The target is a bacterial four helix bundle protein.

Target sequence: MKQENVILEKSFAFSVSIVKLHKLLRAERVEREICSQLLKSGTSIGANVEEAIGGSSRKDFIHKLEIAYREARETKYWLRLIHTTEDSMRPMLQETLERCDQLIKILTAILNTSKSSSVST

Starting nanobody, numbered sequentially along the chain: QVQLQESGGGLVQAGGSLRLSCAASEHPIVTYAYGWFRQAPGKEREFVAAIKYVGGKTYYADSVKGRFTISRDNAKRTQYLQMSSLKPEDTAVYYCAARDDPSRPITSDRLGYWGQGTQVTVSS

A model of the two together, with the target as the first chain:
């Protein structure tokens, strides 16, 4: 690992930011379905991290973190799409992308340690 | 976490000018608008000016229209208040703010993040 407190804190803070970003995107009339997909995937990262840490076995921990990792990769896709198509919010979306990448890196490191083997990204 | 810091306050003669700056080393990821409020001794805090992050639309209290100009630099996470033709009644502590919720009026003082305040004193 990576520290369990670190991924818990960062993924929750990221979820809060995604909720607030969703409100702003909707207010600026970004396509509704894109905003919905971002909200769903972005908040699912932290939800799966919580489940992983609350679980009872190493297998369950790894499984839930793998789900969180896939949600983080999907979230990155939606953020890149919006960043590319919405010039007016570019610095804010760039900062959100950087935090999403941070989560991906932390999750990758935790998964590598937990599996006792390298995991390609 | 988020800390806003004002600078540029001070003592100035009536008719003079000051430029206030407000920056954050880290701000919330989401910023809807930047703003300035002020509070004179014995008075309630009042709205001065605001500027939206997206589009840059500006809003001013009637008491400062034509004399104060708000601007922002989104990349630097910085906002500015250019104050001209200052009057003694402009004397107050000036607070910068950043807000992350578009559902409230832009003039609302029930906002997210605030600076510590900077004193502006206008002598006659």
């Amino acid at each position: 690992m990576k520290q369990e407190n670190v991924i818990l804190e960062k993924s929750f803070a990221f979820s809060v930011s995604i909720v607030k970003l969703h409100k702003l995107l909707r207010a600026e009339r970004v396509e509704r379905e894109i905003c919905s997909q971002l909200l769903k995937s972005g908040t699912s990262i932290g939800a799966n991290v919580e489940e992983a840490i609350g679980g009872s076995s190493r297998k369950d921990f790894i499984h839930k973190l793998e789900i969180a990792y896939r949600e983080a990769r999907e979230t990155k896709y939606w953020l890149r799409l919006i960043h590319t198509t919405e010039d007016s919010m570019r610095p804010m979306l760039q900062e959100t992308l950087e935090r999403c990448d941070q989560l991906i890196k932390i999750l990758t490191a935790i998964l590598n340690t937990s599996k006792s083997s390298s995991v390609s990204t | 976490q988020v800390q806003l810091q004002e600078s540029g306050g001070g003592l100035v003669q009536a008719g003079g000018s000051l430029r206030l700056s407000c920056a954050a080393s880290e701000h919330p990821i989401v910023t809807y608008a930047y703003g300035w409020f002020r509070q004179a001794p014995g008075k309630e805090r009042e709205f001065v000016a605001a500027i939206k992050y997206v589009g840059g639309k500006t809003y001013y209290a009637d008491s400062v229209k034509g004399r104060f100009t708000i601007s922002r630099d989104n990349a630097k996470r910085t906002q500015y208040l250019q104050m001209s033709s200052l009057k003694p009644e402009d004397t107050a502590v000036y607070y910068c703010a950043a807000r992350d919720d578009p559902s409230r009026p832009i003039t609302s003082d029930r906002l997210g993040y605030w600076g510590q305040g900077t004193q502006v004193t206008v002598s006659s």

All structures and outcomes described here were computed, not measured, with each effect judged at the predicted binding interface.

## Trial 1: position 53

Tyr53His, in the binder's CDR2 loop, was predicted to be deleterious. The tyrosine had rested against target Met92 and hydrogen-bonded to its backbone. A shorter histidine may not reach as far, but the variant could not be placed reliably on the target. The starting design remained the current lead.

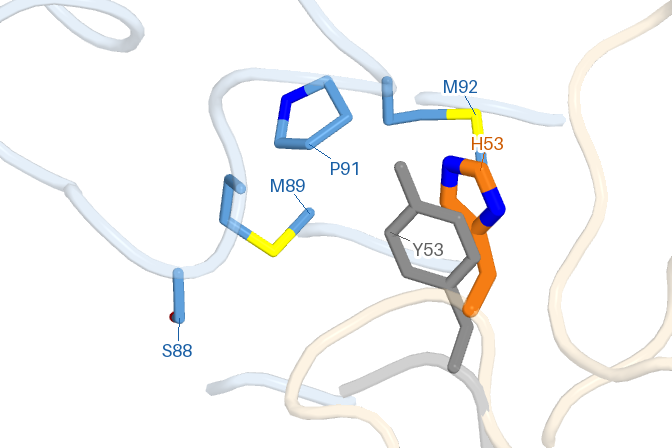
Tyr53His near target Met89, Pro91 and Met92, with the old side chain in gray, the new one in orange and target residues in blue. Dashes in these pictures mark polar contacts in a single prediction; the description keeps to bonds found in a majority of the models.

## Trial 2: positions 29 and 102

Ile29Asn in CDR1 and Pro102Trp in CDR3 gave a predicted loss. Ile29 had lain against target Arg99, and Pro102 against target Lys23 and Ala27. No dependable pose emerged, so lost hydrophobic contact at 29 and crowding at 102 were only possible explanations.

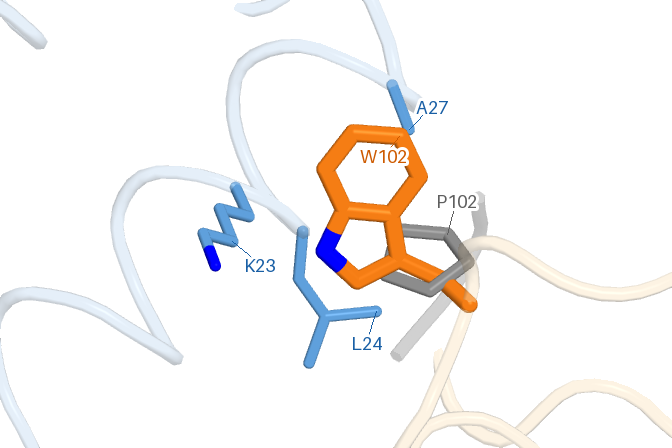
Pro102Trp beside target Lys23, Leu24 and Ala27.

## Trial 3: positions 27, 30 and 54

With His27Arg and Val30Ile in CDR1 and Val54Trp in CDR2, the nanobody was less likely to bind, by the model. His27 had grazed target Glu95, Val30 had nestled among target Lys20, Leu21, Leu24 and Met92, and Val54 had met target Glu28 and Met89. The larger side chains may not have fitted, though their placement was uncertain.

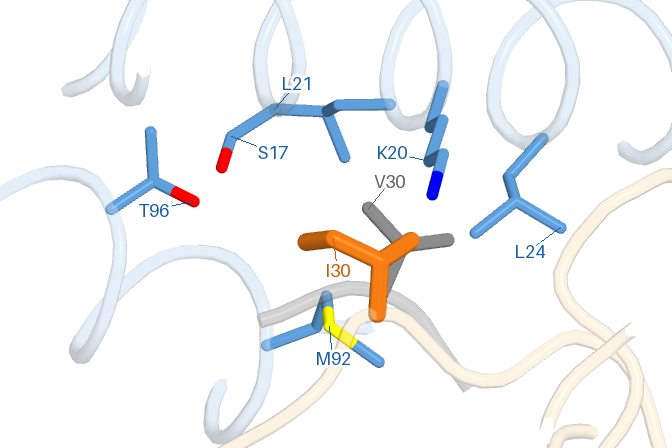
Val30Ile among target Lys20, Leu21, Leu24 and Met92.

## Trial 4: positions 29 and 112

Ile29Pro with the CDR3 edit Gly112Ala was predicted to be deleterious. The isoleucine against target Arg99 was gone, while Gly112 had made no lasting contact. Both edits restrict the backbone and might have reshaped the loops, but the modelled complex was too uncertain to tell.

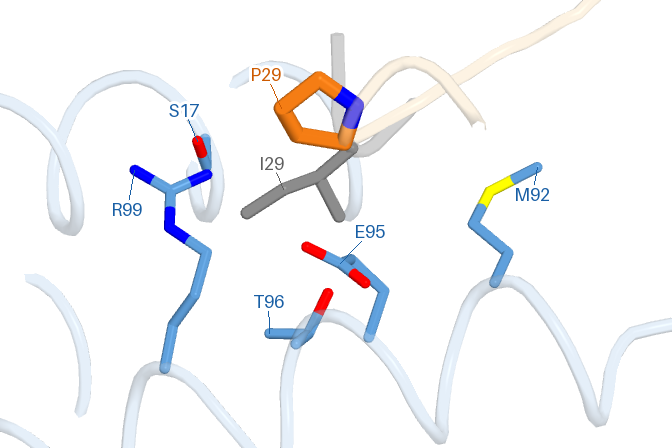
Ile29Pro near target Ser17, Glu95 and Arg99.

## Trial 5: positions 27 and 53

His27Tyr and Tyr53Met produced a predicted loss. Methionine cannot donate the side-chain hydrogen bond that tyrosine can offer the backbone of target Met92. However, no trustworthy pose was found, and the edit at 27, near target Glu95, could also have contributed.

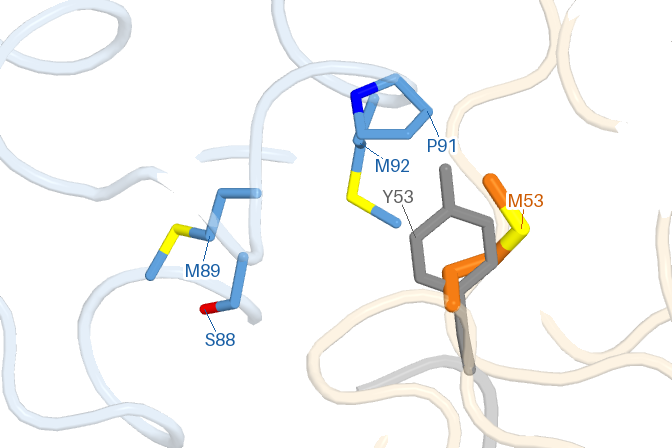
Tyr53Met near target Met89, Pro91 and Met92.

## Trial 6: position 54

Val54Ala was predicted to be beneficial, and the variant became the current lead. Valine had contacted target Glu28 and Met89. Alanine kept only Glu28, while binder Tyr53 now reached Met89. Trimming one side chain may have let its neighbour settle closer.

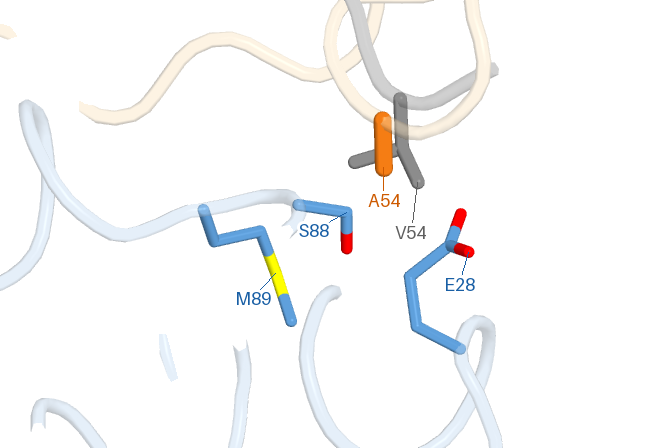
Val54Ala beside target Glu28, Ser88 and Met89.

## Trial 7: positions 31 and 32

The CDR1 edits Thr31Ile and Tyr32Ser brought a predicted gain, and both were carried forward. Position 31 brushed target Leu24 and Met92 before and after. Tyr32 had pressed against target Leu24, whereas serine only skimmed it, so added contact at these positions did not explain the gain.

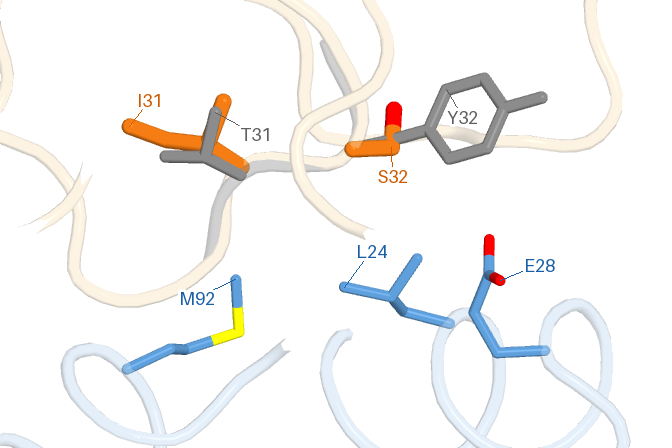
Thr31Ile and Tyr32Ser near target Leu24, Glu28 and Met92.

## Trial 8: positions 30, 100 and 102

Val30Tyr, with Asp100Gln and Pro102Ile in CDR3, was expected to give a much weaker binder. Asp100 had formed a salt bridge with target Lys20, which neutral glutamine cannot replace. Tyrosine may have overfilled the site of Val30, and isoleucine may have disturbed the fit against target Lys23, Leu24 and Ala27. The pose was unreliable, and these effects could not be separated.

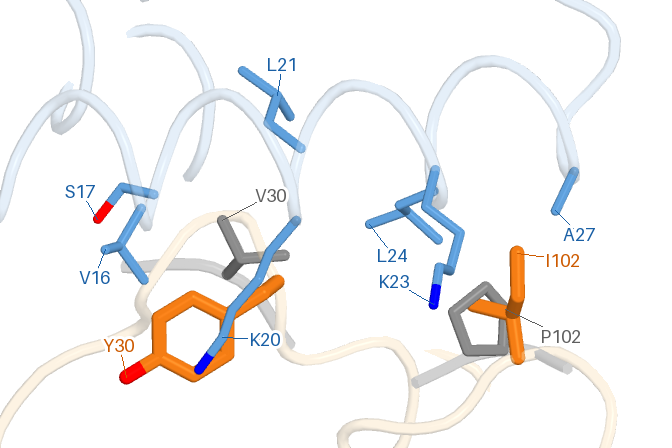
Val30Tyr and Pro102Ile, laid onto the earlier design's pose, near target Lys20, Leu21, Lys23, Leu24 and Ala27.

## Trial 9: positions 29 and 104

Ile29Leu and the CDR3 edit Arg104Ile made binding more likely, by the model, and both entered the current lead. Ile29 had by now lost steady contact, but leucine lay against target Ser17, Glu95, Thr96 and Arg99. Position 104 had no stable target contact in either form. Leucine's different branching was thus a plausible cause, although it was not tested alone.

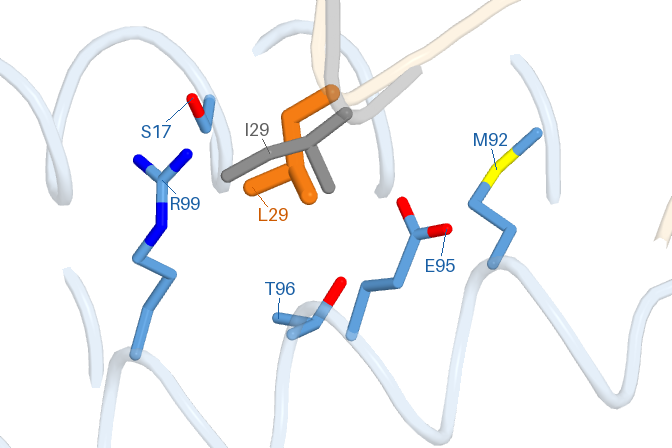
Ile29Leu among target Ser17, Glu95, Thr96 and Arg99.

## Trial 10: positions 26 and 29

Glu26His and Leu29Thr, both in CDR1, gave a large predicted loss. Leucine's close packing gave way to glancing contacts with target Ser17, Met92, Glu95 and Arg99, and neither residue at 26 engaged the target steadily. The smaller threonine may have left this patch underfilled.

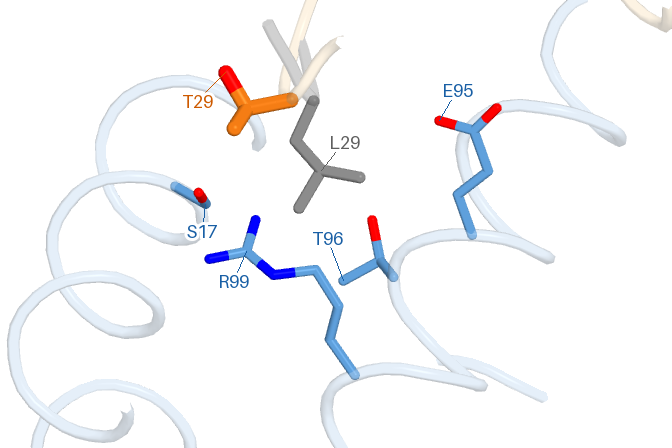
Leu29Thr near target Ser17, Glu95, Thr96 and Arg99.

## Trial 11: positions 29 and 54

Leu29Thr with the reversion Ala54Val was predicted to be strongly deleterious. Threonine kept target Glu95 and Thr96 and hydrogen-bonded to Arg99, but lost Ser17. Valine met target Glu28 and Met89, as alanine did in the current lead. The new hydrogen bond apparently could not offset losing leucine, restoring valine, or both.

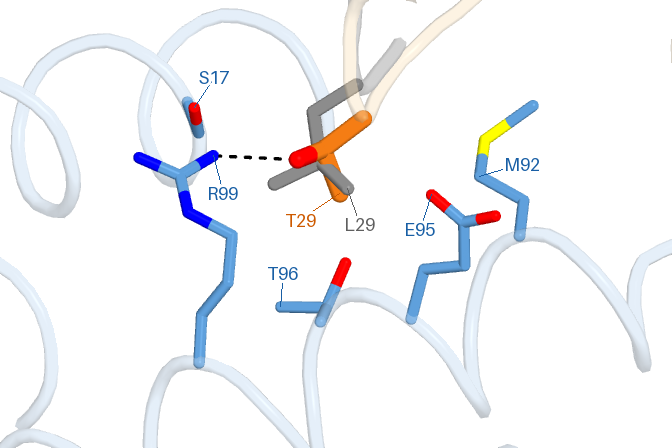
Leu29Thr with target Ser17, Met92, Glu95, Thr96 and Arg99.

## Trial 12: positions 29, 54 and 57

Leu29Thr, Ala54Val and the CDR2 edit Lys57Ser amounted to a predicted loss. Positions 29 and 54 behaved as in trial 11, while binder Lys52 lost a salt bridge to target Glu28 and binder Tyr53 left target Met89. Adding Lys57Ser made the loss milder, which the contacts did not explain, since position 57 never held the target.

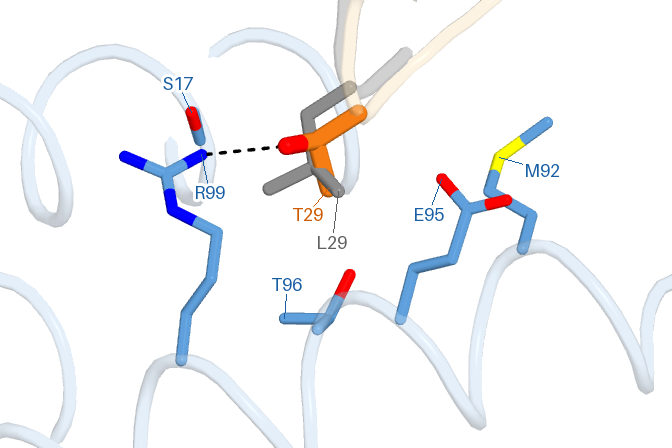
Leu29Thr beside target Ser17, Glu95, Thr96 and Arg99.

## Trial 13: position 32

The reversion Ser32Tyr was expected to yield a weaker binder. Tyrosine regained target Leu24, but binder Val30, Ala54 and Pro102 lost their contacts with target Met92, Met89 and Leu24, respectively. This single edit supported keeping serine and suggested that the ring propped the surfaces apart.

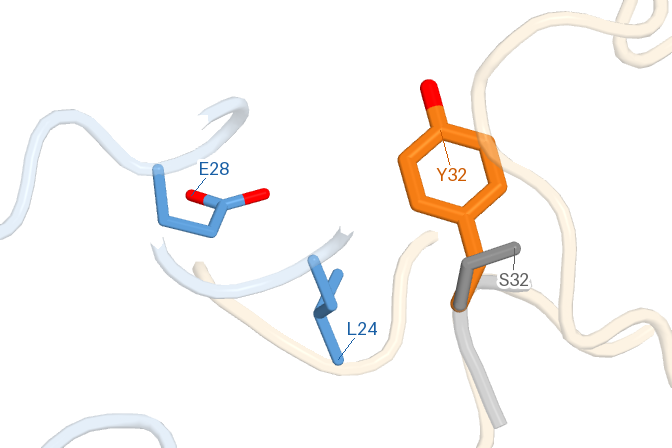
Ser32Tyr beside target Leu24 and Glu28.

## Trial 14: positions 26, 28 and 29

The CDR1 edits Glu26His, Pro28Leu and Leu29Thr were together predicted to be beneficial, and all joined the current lead. His26 now lightly touched target Glu95 and Arg99, while Thr29 retained only Ser17 and Arg99 of leucine's partners. Only Pro28Leu distinguished this variant from that of trial 10, yet position 28 made no steady contact before or after. Removing the rigid proline may have let the loop position its other residues better.

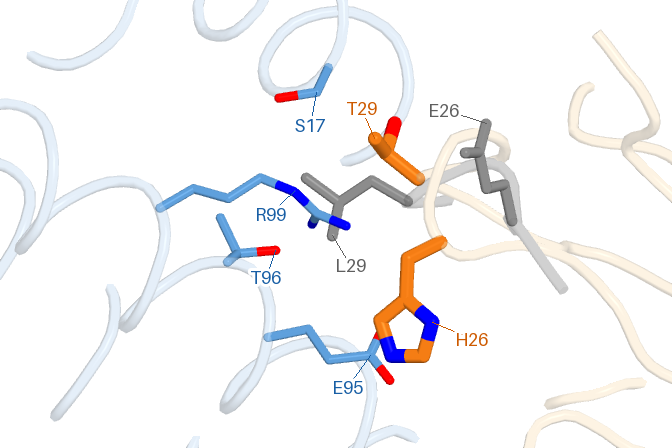
Leu29Thr and Glu26His near target Ser17, Glu95, Thr96 and Arg99.

## Trial 15: positions 29 and 30

Thr29Ile and Val30Pro led to a large predicted loss and were not kept. Position 29 moved from target Ser17 and Arg99 to Lys20. Proline at 30 kept target Lys20, Leu21 and Met92 but traded Leu24 for Ser17, and the backbone of binder Leu28 gained a hydrogen bond to that serine. The loop seemed to have slipped, giving up useful hydrophobic contact.

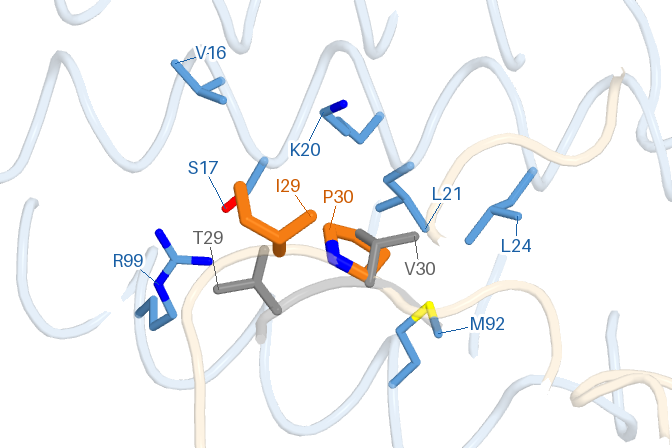
Val30Pro and Thr29Ile among target Ser17, Lys20, Leu21, Leu24, Met92 and Arg99.

## The resulting design

The best design came from trial 14 and was expected to be a far stronger binder than the starting nanobody. It carried Glu26His, Pro28Leu, Ile29Thr, Thr31Ile, Tyr32Ser, Val54Ala and Arg104Ile.

Final sequence: QVQLQESGGGLVQAGGSLRLSCAASHHLTVISAYGWFRQAPGKEREFVAAIKYAGGKTYYADSVKGRFTISRDNAKRTQYLQMSSLKPEDTAVYYCAARDDPSIPITSDRLGYWGQGTQVTVSS

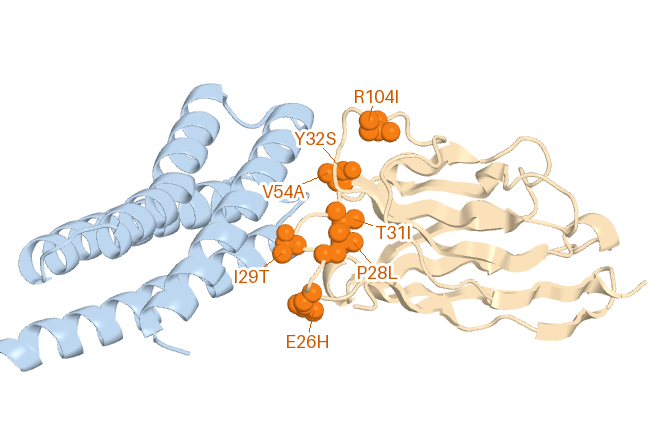
The whole final complex, with the target in pale blue, the binder in pale orange and side chains that differ from the start as orange spheres.

Against this target, the predictions favor a compact hydrophobic Val30 among target Lys20, Leu21, Leu24 and Met92. They also favor Tyr53 lying on target Met89 and Met92 and hydrogen-bonding to the latter's backbone, with Pro102 covering target Lys23, Leu24 and Ala27.

Polar contacts completed the modelled interface. Binder Asp100, Asp101 and framework Arg77 formed salt bridges with target Lys20, Lys23 and Glu95, respectively, and binder Tyr113 hydrogen-bonded to target Lys20. None of these was tested alone.

The predictions favor small side chains at binder positions 32 and 54. At 29 the preference depends on the loop: leucine when Pro28 is present, or threonine alongside His26 and Leu28. They argue against tyrosine at 32, valine at 54 and histidine at 53. Less certainly, because the edits came in groups, they also disfavor larger residues or proline at 30, methionine at 53, and replacing Asp100 or Pro102.